Target, an aspartyl protease: MGHKIVKAKIAGKGEREVDLLIDTGSTYTWIDKAILQAIGVERKAKHKFKTIEGKIVERDIGEAKIKVENKETSTITVFAEPEDAKVLGVYALEGLMLEFDPASGKLKPSEIALAV

Starting antibody Fv: VH: EVKLHQSGAELVNPGASVKISCKAPGYSSDDYFMEWVKQRPGHGLEWIGEIDTKYGETNYNEKFKDKATFTADTSSNTAYMQLSSLTSDDSAVYYCAKRAFGYWGQGTTVTVSS VL: DIELTQSPSSMYASLGERVTITCKASQDINKLLNWFQQKPGKSPKTLIYHADELEDGVPSRFSGSGSGQDYSLIISSLEFEDMGIYYCLQAYREPYTFGGGTKLELK

A model of the two together, with the target as the first chain:
């Protein structure tokens, strides 16, 4: 599992730069709720998540544009509480066409092979 | 520019309750939070809390959780704050605000008589 | 709670002077700091949001700067209508908190 923190730009009506831990074990990207609110990301729904401790928590989710290393995608963002980890999840990595290389600790472009 | 319109001044007896309204214009399309603030001469400004009018959820400053109650009517774009068990310490100007305090109401003066 | 300490608490300045008002937070607030002006008997008017973003309709002589714990409001050339009390507000962590205010008076 990688331990790299990357800079990402999160955009709604405004834009802010944040530091996110790359977490290939997380489906969704988790952003500080104060940042998402400040840039005007709309809360679209509530969703339940299970923590590592096995506790069920409920968080708001929305959609925002995320930019990492000159690539961008729209992705689901979770409005993270202060105590939550702030992470770049798999859904965002796949949308950015990026892979995490744990040996180098870097993101690299995904090679998309021609499928049938 | 968005303008928030609050209900008029209140003169009330100790121990009574008062309900302040704050109407947002119909053009506010994406800001569901309403903030409430207390201002007393010599005591500065205090955040009372907020209501999320989309989900009806409230979040109170612990200092005011037994004093203030928030409600909202989304069909009229109006938020309400009820203050209960009034004392002289509750005499203040009360504001509503939206969009991370970018838009403020005109204020509602509450005076608790002796 | 996050405390905001404003300096100075009051000041006198002349027309055309550059005025600087500071706000220090007890912890990092990630530039989620607003500045607003209040005149006697009036509601607050927000000038700057997110530390350095000018609110629509606010004169360009107002600017904000800062990050982390240290923030400033700057009036580049003071005008008569700038008299009043200036407050900072952090909207990073609940409970949201206000500075104690800076009263700005003509010399």
């Amino acid at each position: 599992m990688g331990h790299k923190i990357v800079k990402a730009k999160i955009a709604g009506k405004g834009e802010r730069e944040v530091d996110l831990l790359i977490d290939t074990g997380s489906t969704y990207t988790w952003i500080d709720k104060a940042i998402l609110q400040a840039i005007g990301v709309e809360r679209k729904a509530k969703h339940k998540f299970k923590t590592i401790e096995g506790k069920i928590v409920e968080r708001d989710i929305g959609e925002a544009k995320i930019k990492v290393e000159n690539k961008e995608t729209s992705t689901i963002t979770v409005f993270a509480e202060p105590e939550d980890a702030k992470v770049l999840g798999v859904y965002a990595l796949e949308g950015l066409m990026l892979e995490f290389d744990p040996a180098s600790g870097k993101l690299k472009p995904s090679e998309i092979a021609l499928a049938v | 520019e968005v303008k928030l319109h609050q209900s008029g001044a209140e003169l009330v007896n100790p121990g009574a309750s008062v309900k302040i309204s704050c109407k947002a214009p119909g053009y506010s399309s994406d800001d569901y939070f309403m903030e409430w603030v207390k201002q007393r001469p010599g005591h500065g400004l205090e955040w009372i809390g907020e209501i999320d009018t989309k989900y009806g959820e409230t979040n109170y400053n612990e200092k005011f959780k037994d004093k203030a109650t928030f409600t909202a009517d989304t069909s009229s774009n109006t938020a309400y704050m009820q203050l209960s068990s009034l004392t002289s310490d509750d005499s203040a100007v009360y504001y509503c605000a939206k969009r991370a305090f970018g838009y403020w109401g005109q204020g509602t003066t509450v005076t608790v008589s002796s | 709670d996050i405390e905001l300490t404003q300096s100075p608490s009051s000041m006198y300045a002349s027309l055309g002077e550059r005025v600087t008002i500071t706000c220090k937070a007890s912890q990092d607030i990630n530039k989620l700091l607003n500045w607003f002006q209040q005149k006697p008997g009036k509601s607050p008017k927000t000038l700057i949001y997110h530390a350095d973003e000018l609110e629509d309709g606010v004169p360009s002589r107002f600017s904000g700067s800062g990050s982390g714990q240290d923030y400033s409001l700057i009036i580049s050339s003071l005008e008569f209508e700038d008299m009043g009390i200036y407050y900072c507000l952090q909207a990073y962590r609940e409970p949201y908190t206000f500075g104690g205010g800076t009263k700005l008076e003509l010399k």

The site spans the target helix around A34 and A38, the following loop with E42 and R43, and nearby K13, R16, D32 and K46. Target residues have no prefix, while H: and L: mark the antibody's heavy and light chains, each numbered sequentially. All structures and binding effects here come from computation rather than measurement.

At the start, H:F33, H:D52, H:K54 and H:Y55 surround R43, while H:D30 and H:E57 form salt bridges with K13 and K46. The light chain covers the helix and reaches R16, D32 and P82.

## Step 1

If H:F33L, H:K54Q, H:A100P and L:E94R are applied, predicted binding falls sharply. In the starting design, H:F33 rests against R43 and H:K54 hydrogen-bonds to its backbone, while L:E94 grazes K33 and H:A100 has no stable contact. The variant cannot be placed reliably, so the cause is unclear, and the starting design stands.

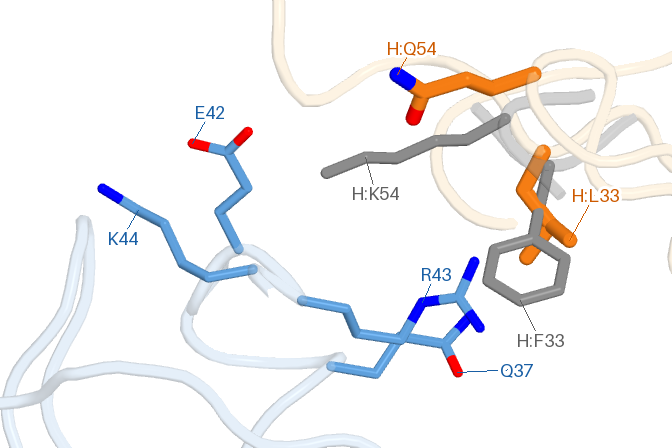
H:K54Q and H:F33L overlaid on the earlier pose, with old side chains gray, new ones orange, and target Q37, E42, R43 and K44 blue. In every panel, a dashed line is a polar contact in that particular model; the text counts only contacts that most of the models share.

## Step 2

With H:S29T, H:Y32F, H:T53L and H:A100P, predicted affinity improves on the start. None of these positions steadily touches the target before or after. Elsewhere, H:D31 gains a salt bridge to R43 and L:L32 meets A38, although H:E57 approaches the like-charged D60. The benefit may come indirectly, through loop shape. All four mutations are carried forward.

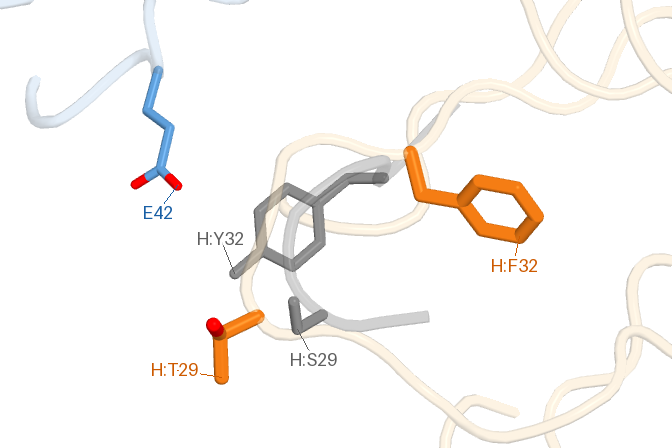
H:Y32F and H:S29T with target E42.

## Step 3

Modelled binding by the H:D52S, H:Y55W, L:R93T and L:E94Q variant trails the best design so far by a wide margin. No dependable pose emerges. Serine and threonine cannot reproduce the salt bridges from H:D52 to R43 and L:R93 to D32, which may explain the loss. Tryptophan also replaces a tyrosine that lies against R43 and hydrogen-bonds to its backbone.

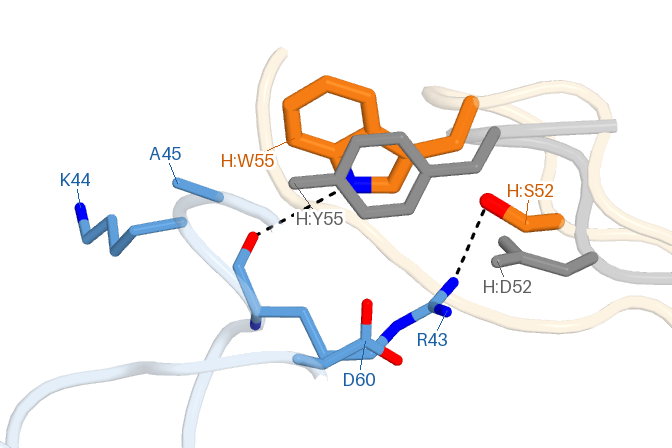
H:Y55W and H:D52S with target R43, K44, A45 and D60.

## Step 4

If H:D31R and L:Y92A are introduced, binding is expected to drop steeply. H:D31 holds R43 by both charge and backbone, so arginine there plausibly brings repulsion. Alanine removes the L:Y92 side chain, which hydrogen-bonds to D32 and covers A34. The new pose is uncertain, and either mutation could be responsible.

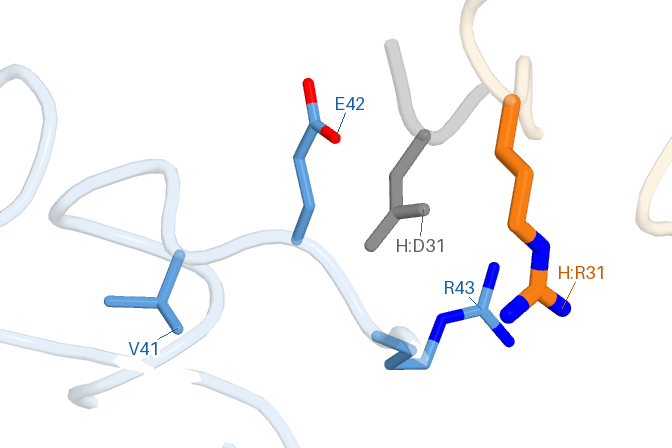
H:D31R overlaid on the earlier pose, with target V41, E42 and R43.

## Step 5

For H:D31F, H:F33S, H:Y55Q and L:R93S, computed affinity shows a large decline. The mutations take an acid and two aromatic rings from around R43, along with the charge that pairs with D32. Weakening both anchors may be why no convincing complex forms.

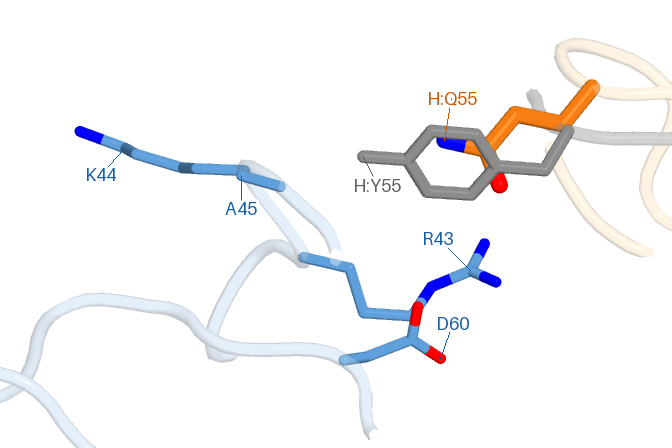
H:Y55Q overlaid on the earlier pose, with target R43, K44, A45 and D60.

## Step 6

The H:D30F, H:D31L, H:F33L and L:L32F variant falls far behind in predicted binding, and its placement is unresolved. Hydrophobic side chains replace the acids paired with K13 and R43. On the helix, where L:L32 fits against A34 and A38, a rigid phenyl ring may be too bulky.

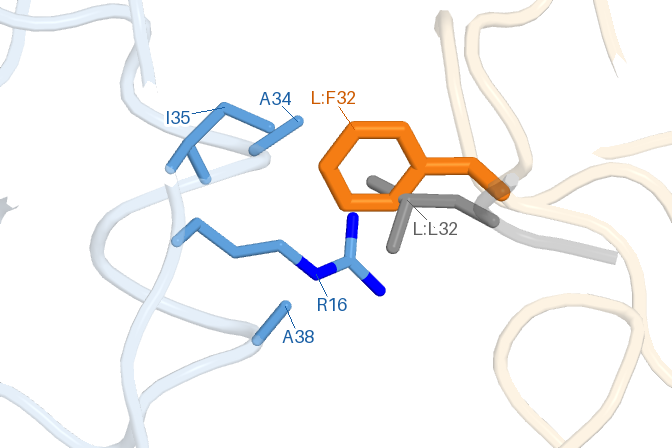
L:L32F overlaid on the earlier pose, with target R16, A34, I35 and A38.

## Step 7

If H:T29R, H:D30Y, H:D31H and H:R99K are made, predicted binding goes down. H:Y30 lies against K13 in place of a salt bridge, and H:R29 only brushes that lysine. H:H31 loses hold of R43, while H:K99 touches Q37 without arginine's hydrogen bond. Packing seems a poor substitute for these polar interactions.

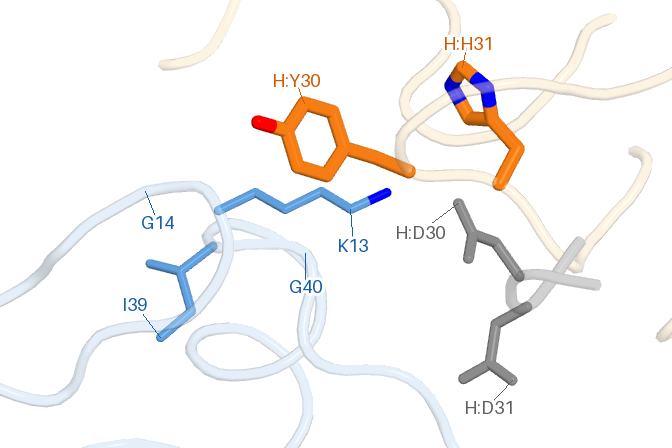
H:D31H and H:D30Y with target K13, G14, I39 and G40, the old binder overlaid on the new pose.

## Step 8

With H:D31N and H:F33L, modelled affinity declines. Asparagine is about the size of aspartate but uncharged, and it keeps neither the salt bridge nor the backbone hydrogen bond to R43. Leucine scarcely reaches the arginine that phenylalanine rested on. A new salt bridge from H:K54 to E42 apparently fails to compensate.

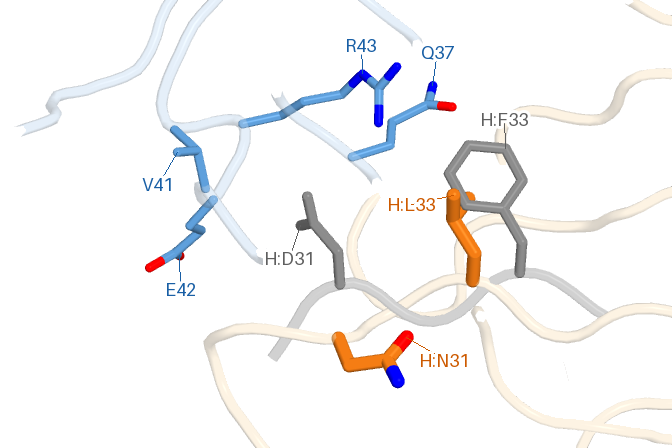
H:D31N and H:F33L with target Q37, V41, E42 and R43.

## Step 9

Predicted binding by the H:G102F and L:A91E variant surpasses that of the best design so far. Neither original residue has a stable target contact. H:F102 still has none, and L:E91 only skims A34 and A38.

Nearby, H:P100 now meets A38 and H:F101 meets K13, while H:F33 shifts from R43 to Q37 and L:Y92 leaves A34. Replacing a flexible glycine may settle the third heavy-chain loop against the target, though the two mutations are not tested separately. Both are carried forward.

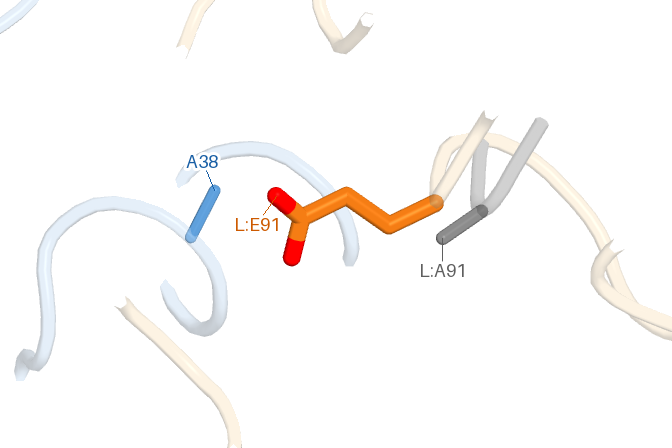
L:A91E with target A38.

## Step 10

If H:D30S, H:Y55F, H:F101L and L:N30T are applied, computed binding weakens. Serine gives up the K13 salt bridge, and leucine loses the ring's contacts with K13 and I39. H:F55 lies against R43 and K46 but, lacking a hydroxyl, makes no hydrogen bond to R43. L:T30 keeps only the backbone hydrogen bond with R16, and the light chain's hold on A38 loosens. These losses probably add up.

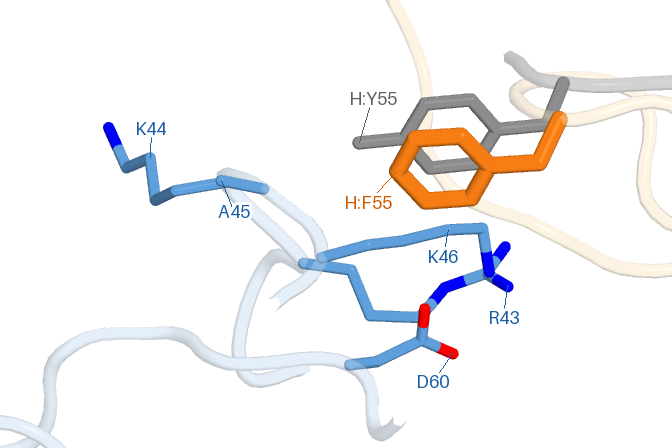
H:Y55F with target R43, K44, A45, K46 and D60.

## Step 11

For H:D30N, H:D31Y, H:F101Y and L:L32Y, predicted affinity declines greatly, with no trustworthy pose. Both aspartates facing K13 and R43 are gone. The tyrosines at H:101 and L:32 also bring bulk and hydroxyls to largely nonpolar contacts, which may not accommodate them.

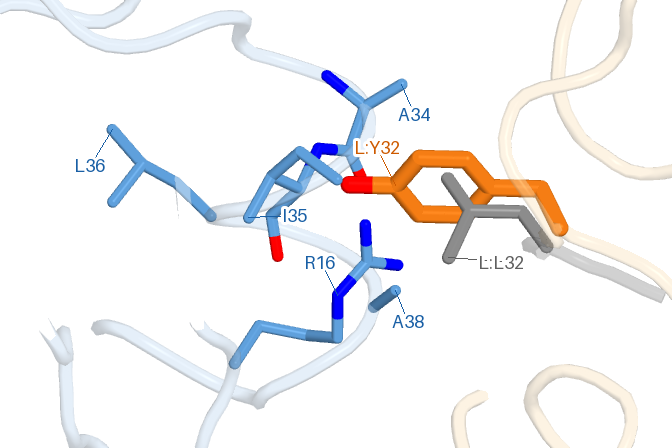
L:L32Y overlaid on the earlier pose, with target R16, A34, I35 and A38.

## Step 12

The H:D30E and L:L32W variant is predicted to bind far more weakly than the best design so far, and cannot be positioned with confidence. Glutamate keeps the charge facing K13 but lengthens its reach. Tryptophan is much larger than the leucine nestled against A34, I35 and A38. Crowding is plausible, although altered salt-bridge geometry could contribute.

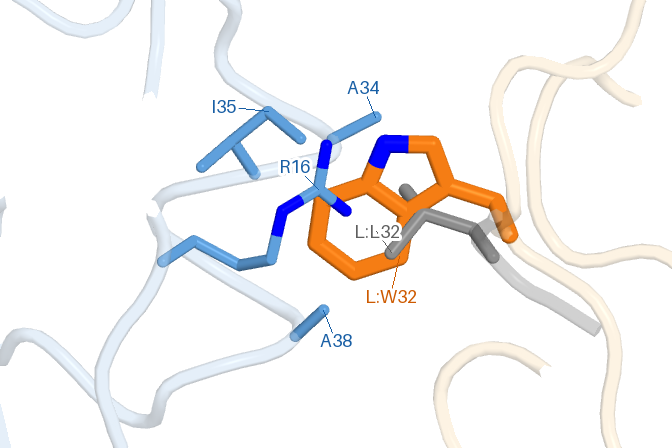
L:L32W overlaid on the earlier pose, with target R16, A34, I35 and A38.

## Step 13

If H:T29F, H:L53T, H:F101P and L:E91S are introduced, expected binding drops markedly. Proline loses the phenylalanine's packing against K13 and I39, and the salt bridges from H:D30 to K13 and H:E57 to R43 also disappear. The other mutated positions touch the target lightly at most, which suggests a role for H:F101P without isolating it.

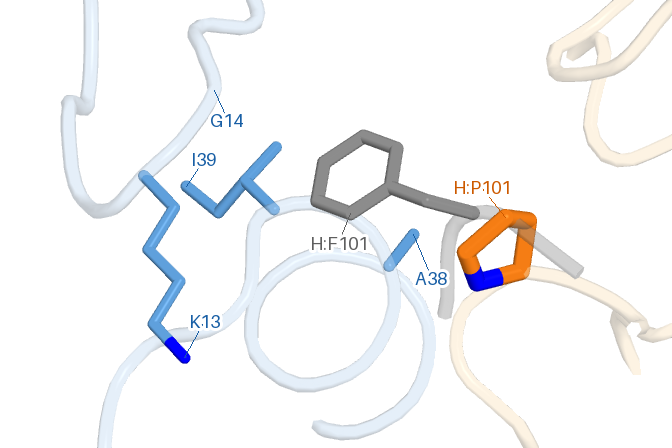
H:F101P with target K13, G14, A38 and I39.

## Step 14

With L:L32I and L:R93L, computed affinity suffers a large decline. Isoleucine branches closer to the backbone than leucine, and keeps A34 while losing I35 and A38. L:L93 still rests on P82 but cannot pair with D32. H:P100 also leaves A38, and H:E57 loses its bridge to R43. Both shape and charge may matter here.

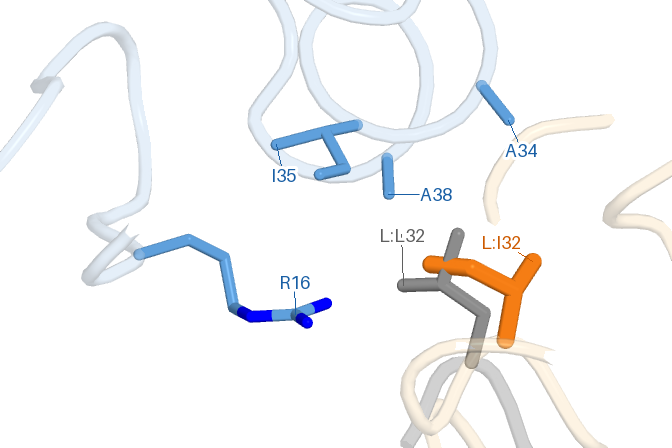
L:L32I with target R16, A34, I35 and A38.

## Step 15

Modelled binding by the H:F33Y, H:Y55V, L:N30P and L:K31L variant lags far behind the best design so far. Valine lacks the ring and hydroxyl that H:Y55 offers R43, and proline may disrupt the hydrogen bonding of L:N30 to R16. Before mutation, H:F33 contacts Q37 and L:K31 only grazes R16. Without a reliable pose, the cause stays open.

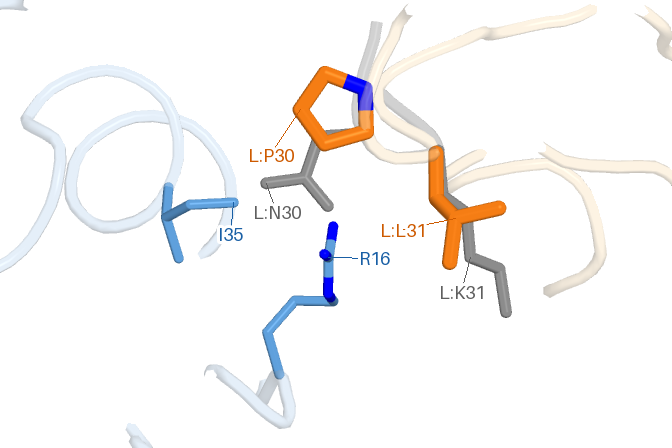
L:N30P and L:K31L overlaid on the earlier pose, with target R16 and I35.

## What the target wants

The best design overall combines the mutations of steps 2 and 9: VH: EVKLHQSGAELVNPGASVKISCKAPGYSTDDFFMEWVKQRPGHGLEWIGEIDLKYGETNYNEKFKDKATFTADTSSNTAYMQLSSLTSDDSAVYYCAKRPFFYWGQGTTVTVSS VL: DIELTQSPSSMYASLGERVTITCKASQDINKLLNWFQQKPGKSPKTLIYHADELEDGVPSRFSGSGSGQDYSLIISSLEFEDMGIYYCLQEYREPYTFGGGTKLELK

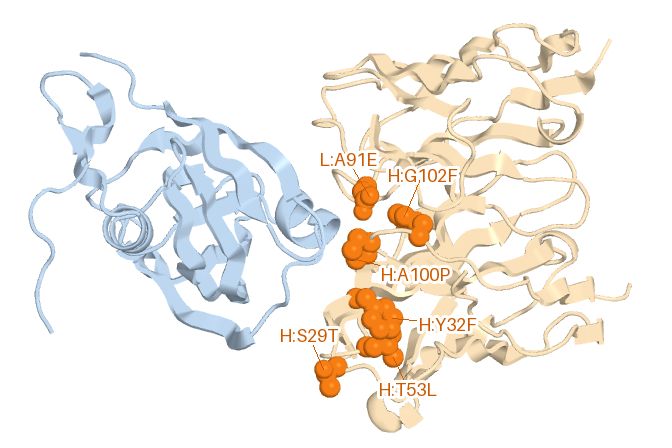
The final complex, with the target pale blue, the binder pale orange and side chains that differ from the start as orange spheres.

With H:S29T, H:Y32F, H:T53L, H:A100P, H:G102F and L:A91E, it is predicted to bind far better than the start. Most of these residues have little target contact, so they probably help by positioning their neighbours.

The predictions favor acids facing the target's basic residues: H:D31, H:D52 and H:E57 around R43, with H:E57 also reaching K46, and H:D30 at K13. They also favor a positive L:R93 opposite D32, and hydrogen bonding from H:K54 and H:Y55 to the R43 backbone, H:R99 to Q37 and L:N30 to R16. The preferred packing uses phenyl rings at H:33 against Q37 and at H:101 against K13 and I39, with H:P100, L:L32 and L:H50 fitted to the helix.

Because every step changes several residues, single-position rules remain inferences. Taken together, the predictions disfavor neutralizing or reversing the paired charges, replacing H:Y55 or H:F101, and putting an aromatic or differently branched side chain in place of L:L32.